The target is a chromo domain-containing protein from Fusarium.

Target sequence: MSTQASELFLLSLLPTPEQEFSDDYDDLIFVGAYDIQIESHVRNTKTCDVSFRIKFKFSPADAWCRGWAEEIDLQKYYQDIVLNYWRGIGGRCKATRFKTYKVLRILAEEKNRYRVQWVGYDEEDTSWETKKKAMDICPKAVLAWKTRLVG

Starting binder sequence: SEDRELLRFRDLIIPLLERKLEKAEERVRRDGTPRSRRKAARLRKQLEAAERNYASLAEAVARR

Backbone model:
Amino acid sequence: MSTQASELFLLSLLPTPEQEFSDDYDDLIFVGAYDIQIESHVRNTKTCDVSFRIKFKFSPADAWCRGWAEEIDLQKYYQDIVLNYWRGIGGRCKATRFKTYKVLRILAEEKNRYRVQWVGYDEEDTSWETKKKAMDICPKAVLAWKTRLVG
Amino acid sequence: SEDRELLRFRDLIIPLLERKLEKAEERVRRDGTPRSRRKAARLRKQLEAAERNYASLAEAVARR
């Protein structure tokens, strides 16, 4: 079982679930799809994160592709699909029993506060959080907010 | 709604894919590996699909 470089190259051309977890996982392979459906979810109660098993196609005539998407990523670009999934299974709180919430994005700013949208919830379930807390729990969202006007 | 979906493609999806494709094409010019070429090809396919889906949605909205 020495080198198998040519066979490994050929296998690298085939889509697999594990390959979809690797380098390309954070490349958002589903973005641009005509249709995306969530088939199931897996929760991690230690990190309070959700991964979705999805199928997607880029046109009506295409075959379905399958892969994994993190909830936060899927929500950023296809929010209604995420919200409808949770609604259809009786609500995110009951399904996950998470004790903490993750920041999706910041929507507005006051002198000492940000209006925060939470992963798994819509814009009606936002809350005003102190800037100190927002920076403590999600510095990436604060950075994204501060740089939103550069361009 | 169709209007919300149209804005999502125009303002979020297409701009994201354009930025990622530009970076991927730079990487291909720099190193040209099979991996970098596959990523650029995938992103181009995604962008083309997003543009087709946006155009179809825009046509549907205009017919209302």

All structures and changes in binding described here are predicted; none has been measured.

## Step 1: Three arginines

What does R4→K/R8→L/R35→Q do to the starting binder?

Predicted affinity decreases sharply, so the starting design remains the parent, the best design so far. In the binder's first helix, R4 grazes target D80, while R8 hydrogen-bonds to the backbone of target Y77 and rests against Y78. In its second helix, R35 forms a salt bridge with target D23. The variant cannot be placed reliably on the target, and no single edit can be blamed.

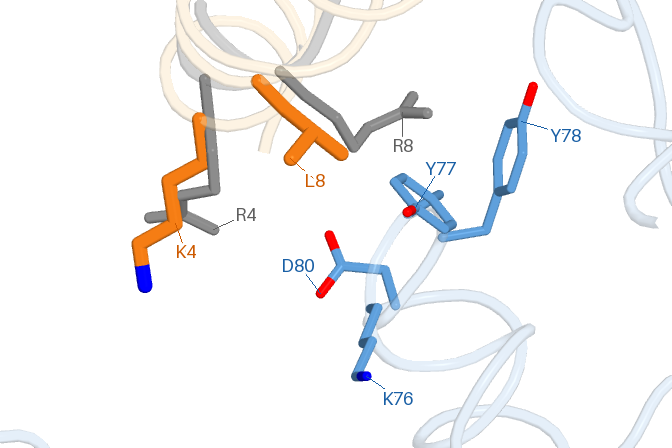
R8→L and R4→K near target K76, Y77, Y78 and D80, with old side chains gray, new ones orange and target residues blue. Only one of the repeated predictions is pictured each time, with dashes for its possible hydrogen bonds; the text counts only contacts that most of the models share.

## Step 2: Position 39

Does K39→R, in the second helix, make a difference?

Computed binding is essentially unchanged, and the parent stays. Lysine only brushes target D27, whereas arginine lies against target D24, forming a salt bridge and a hydrogen bond to its backbone. The added contacts bring no evident gain.

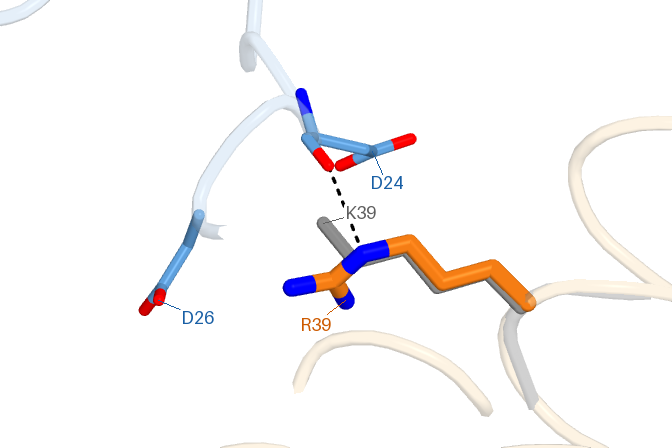
K39→R beside target D24 and D26, with the old binder overlaid on the new pose.

## Step 3: Position 16

How does L16→Y fare in the first helix?

Predicted affinity increases, and this variant becomes the parent. Tyrosine keeps leucine's contacts with target V31 and Y77, reaches target L28, and hydrogen-bonds to the target backbone at D26 and L28. Binder L12 also settles against target Y77. Tyrosine probably suits the site because its ring covers nonpolar surface while its hydroxyl meets exposed loop backbone.

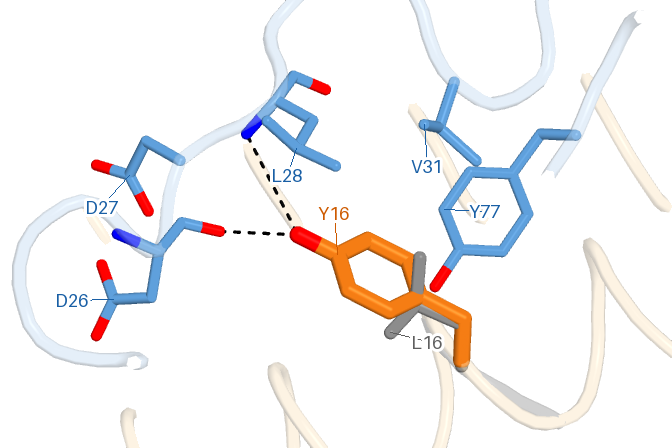
L16→Y among target D26, L28, V31 and Y77, with the old binder overlaid on the new pose.

## Step 4: Position 53

What happens when N53→V removes an amide from the second helix?

The edit is predicted to be tolerated, but offers no gain and is not kept. Asparagine hydrogen-bonds to the backbone of target G32 and F58 and touches Y34. Valine retains only the Y34 contact. A small nonpolar side chain against that ring may compensate for the missing bonds.

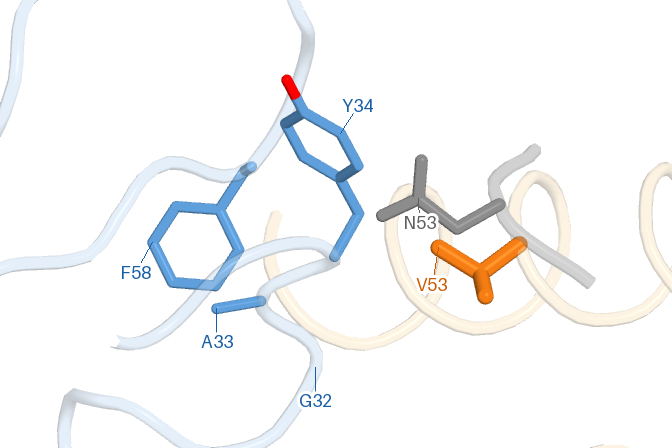
N53→V beside target G32, A33, Y34 and F58.

## Step 5: Positions 13, 16 and 53

How does I13→Y/Y16→L/N53→I compare with the parent?

It ranks far worse and is discarded. In the parent, binder I13 nestles among target V31, Y77 and Y78, where tyrosine may be too large. The other edits undo the favorable Y16 and remove the amide that bonds to target G32 and F58. No dependable bound structure emerges, so the share of each edit is unknown.

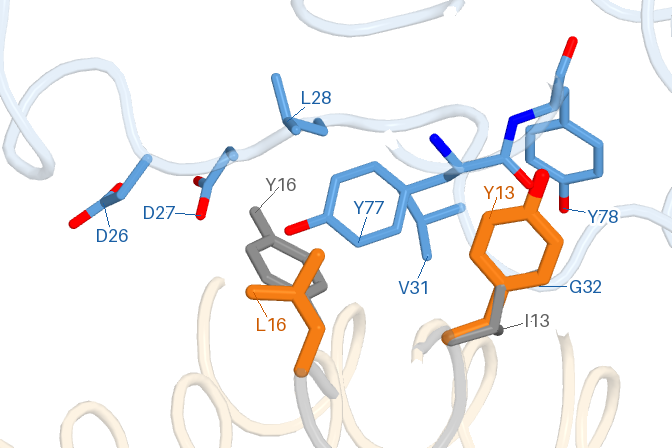
Y16→L and I13→Y near target L28, V31, Y77 and Y78, with the variant overlaid on the parent's pose.

## Step 6: Positions 16, 20 and 39

What is the effect of Y16→V/K20→Q/K39→R?

Computed binding goes down, and the parent is retained. Binder V16 still touches target Y77 but lacks tyrosine's contacts with D26, L28 and V31. Binder position 20 trades a hydrogen bond to the target's D23 backbone for contact with Y25, while position 39 keeps its salt bridge to target D27. The binder moves, separating its I13 from target Y77 and breaking its Q46 bond to target I29. Losing Y16 is a likely contributor, given step 3.

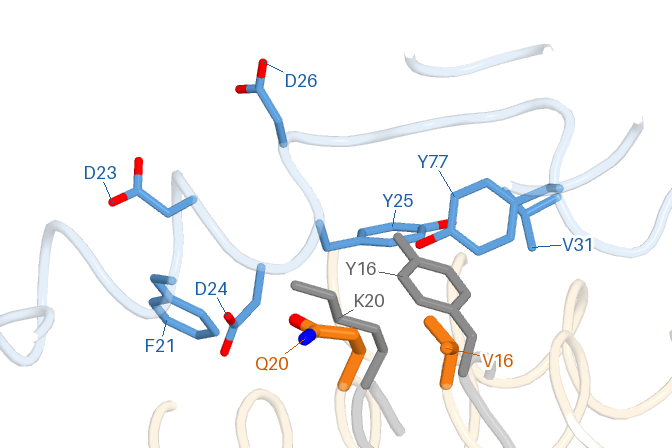
Y16→V and K20→Q near target D23, Y25, D26, V31 and Y77.

## Step 7: Position 5

What follows from E5→Q, early in the first helix?

The edit is expected to enhance affinity and is carried forward. Glutamate sits close to target D80, putting negative charges together. Glutamine, similar in size but neutral, hydrogen-bonds to the backbone of target Y77 and leans on Y78. Both the relief of repulsion and the new contacts plausibly help.

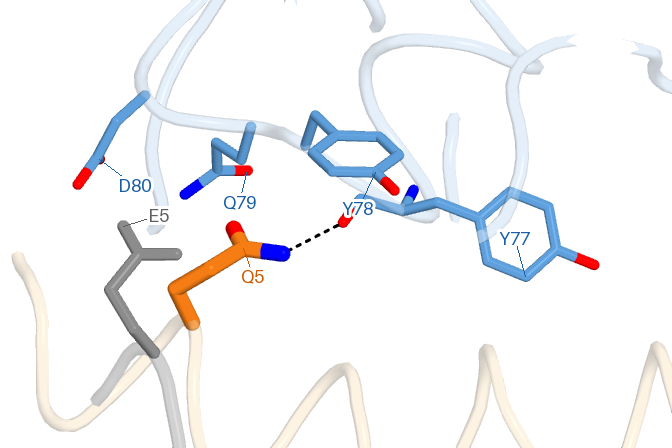
E5→Q beside target Y77, Y78, Q79 and D80.

## Step 8: Positions 1, 4 and 39

How does the binder respond to S1→K/R4→E/K39→Y?

Predicted affinity decreases, so none of these edits is kept. Binder S1 only skims target D80, but R4 forms a salt bridge with target E123, and K39 with target D24 and D27. The new K1 and E4 find no lasting partner, while Y39 lies against target D24 and Y25 and bonds to the D24 backbone. Binder R27 and R35 gain packing nearby, but Q5 loses its bond to target Y77, and K20 its bridge to target D27. Extra packing seems a poor exchange for charge pairing on this acidic surface.

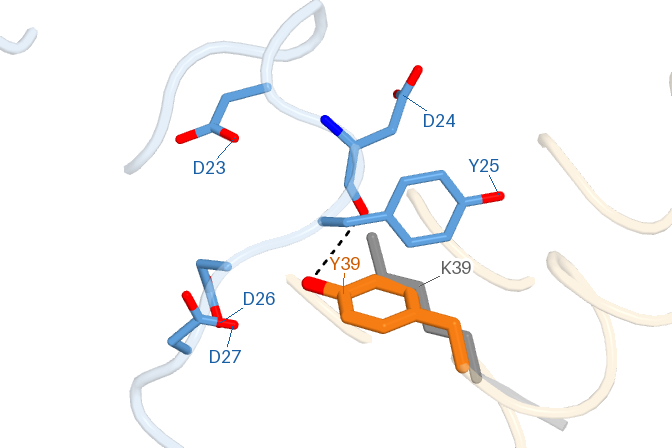
K39→Y beside target residues D23 through D27.

## Step 9: Position 56

Does adding a negative charge with S56→D matter?

The variant ranks about level with the parent, which stays. Neither side chain at this second-helix position makes sustained contact with the target, which probably explains the indifference.

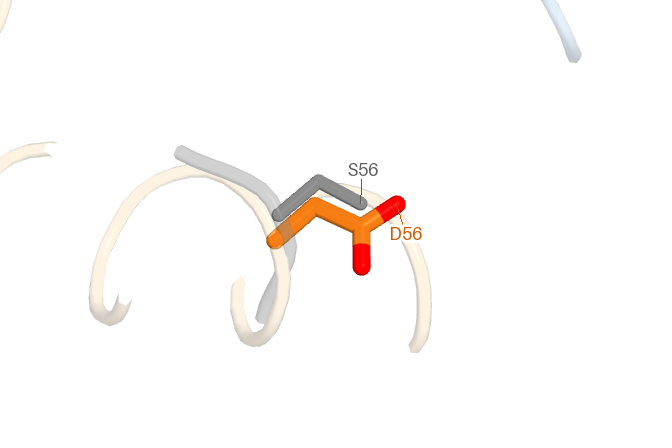
S56→D, with no target residue near enough to show.

## Step 10: Position 7

What about L7→E, in the first helix?

Predicted affinity holds steady, and the edit is not adopted. Neither leucine nor glutamate engages the target consistently. Elsewhere, binder K20 gains a bond to the target's Y25 backbone and binder K23 pairs with target E20, while binder Q46 loses its packing against target I29, with no clear net effect.

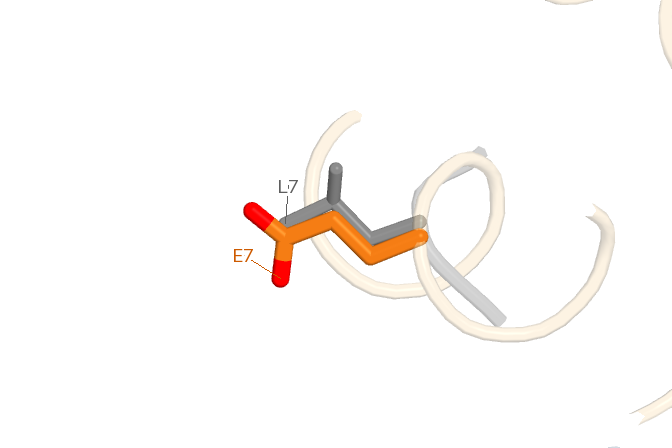
L7→E, with no target residue close enough to appear.

## Step 11: Positions 4, 9 and 13

Where does R4→V/F9→V/I13→L leave the design?

Computed binding goes down steeply, and the parent stands. The valines give up the binder's R4 salt bridge to target E123 and its F9 contact with target G32. Binder L13 reaches target V31 and Y77 but no longer Y78. The binder also repositions, losing contacts from Q5 and R8 to target Y77 and from N53 to target F58. Several losses along one face of the first helix may add up.

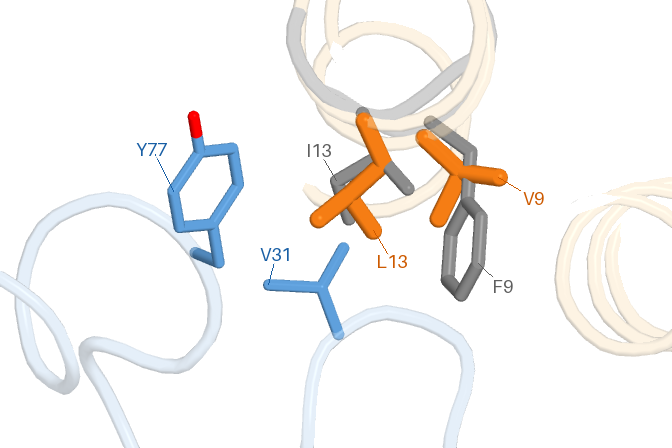
I13→L and F9→V near target V31 and Y77, with the old binder overlaid on the new pose.

## Step 12: Positions 17, 27 and 49

What comes of L17→F/R27→H/A49→I?

The combination is predicted to be severely damaging and is dropped. Binder F17 touches target V31 as leucine does, but H27 lacks arginine's salt bridges to target D23 and D24. Binder I49, though larger than alanine, hardly meets target F58. The binder shifts: its R4 and R8 gain contacts, while Q5 and I13 lose contacts with target Y77, and K39 with target D27. Added bulk, lost charge or both could be responsible.

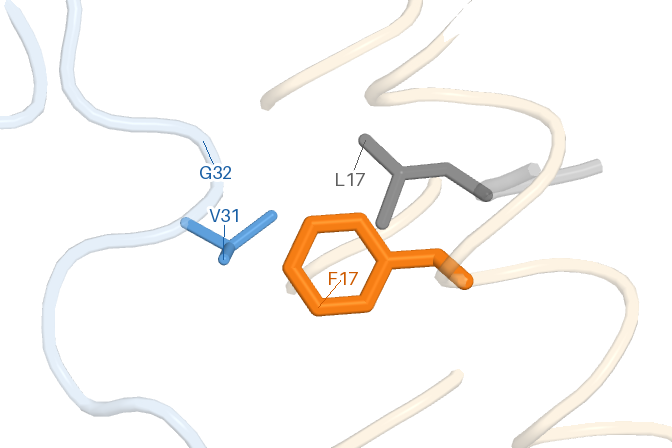
L17→F beside target V31 and G32.

## Step 13: Position 13

How does I13→K fare on its own?

It is expected to reduce affinity, so isoleucine stays. Lysine still contacts target V31, Y77 and Y78, and even adds a hydrogen bond to the Y77 backbone. However, binder Q5 and R8 lose contacts with target Y77, and binder F9 parts from target G32. Placing a charge among nonpolar groups and disturbing its neighbors probably costs more than the new bond returns.

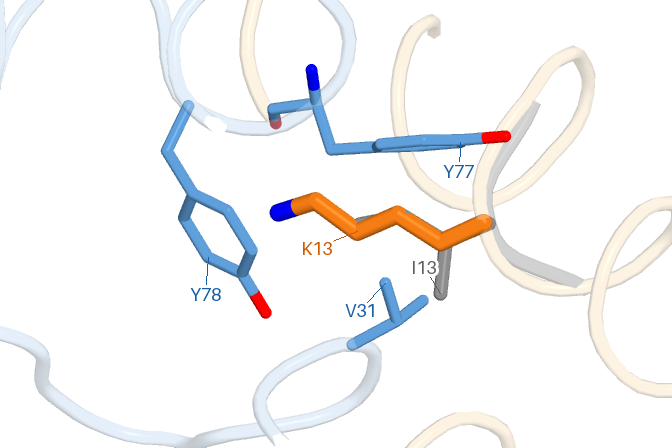
I13→K among target V31, Y77 and Y78, with the old binder overlaid on the new pose.

## Step 14: Positions 2, 8 and 45

What does E2→M/R8→Q/K45→F do to the parent?

Computed binding goes up, and all three edits pass into the new parent. Binder R8 rests against target Y77 and Q79; glutamine keeps the Y77 contact and hydrogen-bonds to the target backbone at Q75, K76 and Q79. In the second helix, K45 has no regular partner, whereas F45 lies against the nonpolar target residues L10 and F58. Binder R4 also gains contact with target Q79, while position 2 stays unengaged. The contacts suggest Q8 and F45 as contributors, but neither is tested alone.

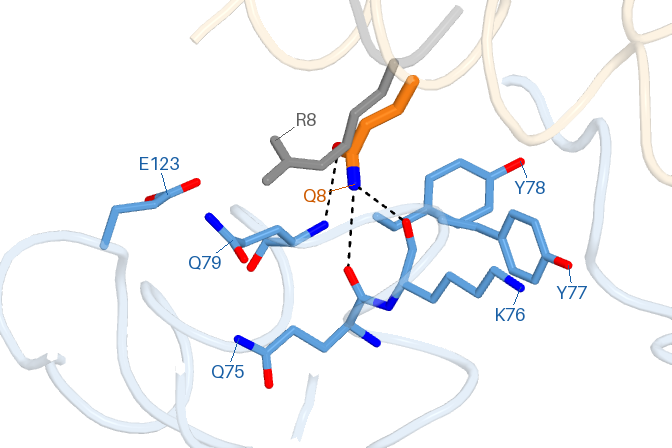
R8→Q near target Q75, K76, Y77 and Q79.

## Step 15: Positions 5, 8 and 53

What results from replacing amides through Q5→M/Q8→A/N53→V?

The variant ranks worse and is set aside. None of the new side chains can reproduce the amides' bonds to the target backbone. Binder M5 merely brushes target Y34, A8 grazes target Y77, and V53 keeps contact with target Y34. Binder R4 also loses target Q79 and E123, and binder L12 loses target K76. Since valine at 53 is tolerated in step 4, positions 5 and 8 are the likelier cause.

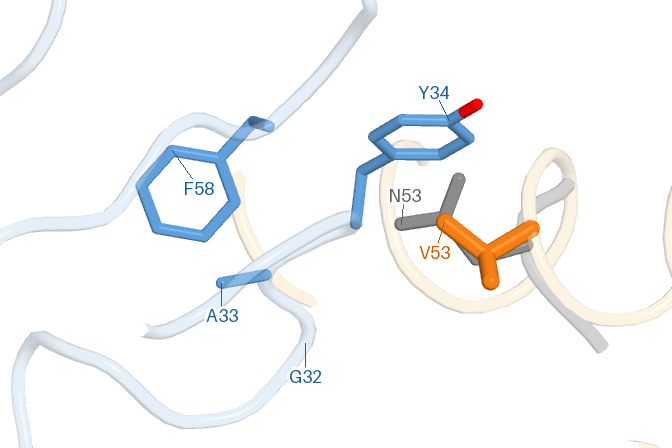
N53→V near target G32, A33, Y34 and F58.

## Step 16: Position 53 again

How does N53→I behave as a single edit?

Predicted affinity decreases greatly, and asparagine is retained. Like valine, isoleucine touches target Y34 without bonding to the backbone of G32 and F58. Farther away, binder S1 loses its bond to target D80, and binder R4 its contacts with target Q79 and E123. The missing amide alone cannot explain this, because valine also lacks it in step 4. Isoleucine's extra bulk may unsettle the fit, though the parent also differs between those steps.

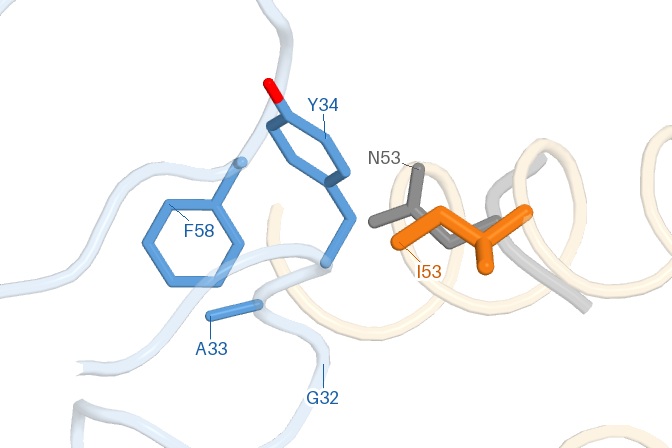
N53→I beside target G32, A33, Y34 and F58.

## Step 17: Position 50

What happens with A50→L, in the second helix?

This edit is predicted to be highly damaging, and the parent is unchanged. Alanine just reaches target G32; with leucine, no trustworthy binding arrangement is found. The light contact may mark a tight space against the target backbone, with no room for a larger side chain.

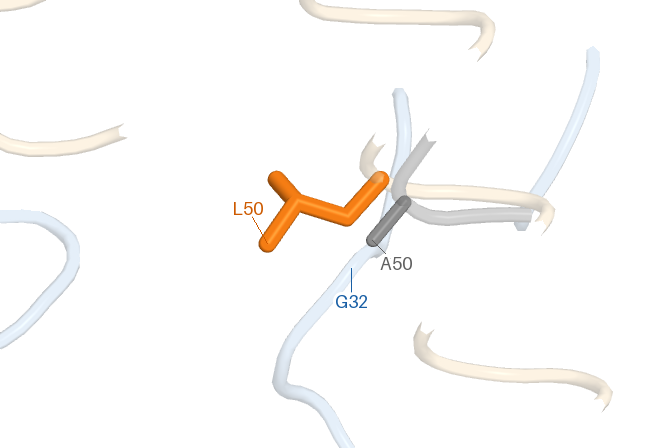
A50→L next to target G32.

## Step 18: Position 49

And what happens one residue earlier, with A49→H?

Computed binding stays about the same, so the parent keeps alanine. Both side chains rest against target F58. The site apparently accommodates a flat ring without benefiting from it.

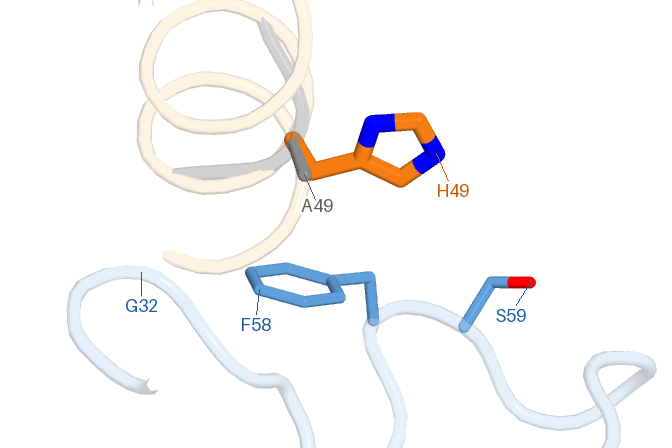
A49→H near target G32, F58 and S59.

## The resulting design

The best design is the one from step 14, which ranks far better than the start and carries E2→M/E5→Q/R8→Q/L16→Y/K45→F. Its interface is modelled with confidence.

Final binder sequence: SMDRQLLQFRDLIIPYLERKLEKAEERVRRDGTPRSRRKAARLRFQLEAAERNYASLAEAVARR

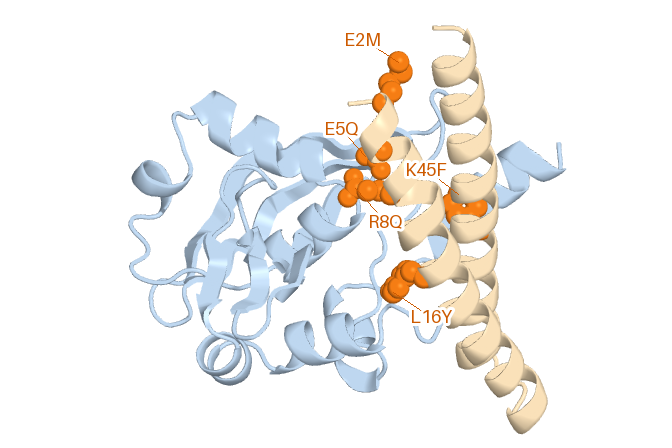
The whole final complex, with the target pale blue, the binder pale orange and side chains that differ from the start as orange spheres.

The predictions favor a nonpolar center surrounded by side chains that hydrogen-bond to the target's backbone. On the binder's first helix, I13, Y16 and L17 together cover target V31, Y77 and Y78, flanked by binder F9 and L12. Isoleucine is the preferred residue of those tried at 13, and tyrosine at 16 combines packing with bonds to the target's loop. Neutral glutamines at binder positions 5 and 8 suit the target backbone from Q75 to Q79.

On the second helix, the favored design places F45 against target L10 and F58, and uses the amides Q46 and N53 to bond to the target backbone, although Q46 is never varied and valine is tolerated at 53 in an earlier parent. Positive binder residues meet acidic patches: R4 pairs with target D80 and E123, and K20, K39 and R42 with the target loop containing D24, D26 and D27.

The predictions argue against an acid at binder position 5, lysine at 13, leucine in place of the small A50, and isoleucine at 53. Combined edits that strip away the salt bridges or the amides at 5 and 8 also fare poorly. Binder positions 7 and 56, which have no steady partner on the target, accept a negative charge with little predicted effect.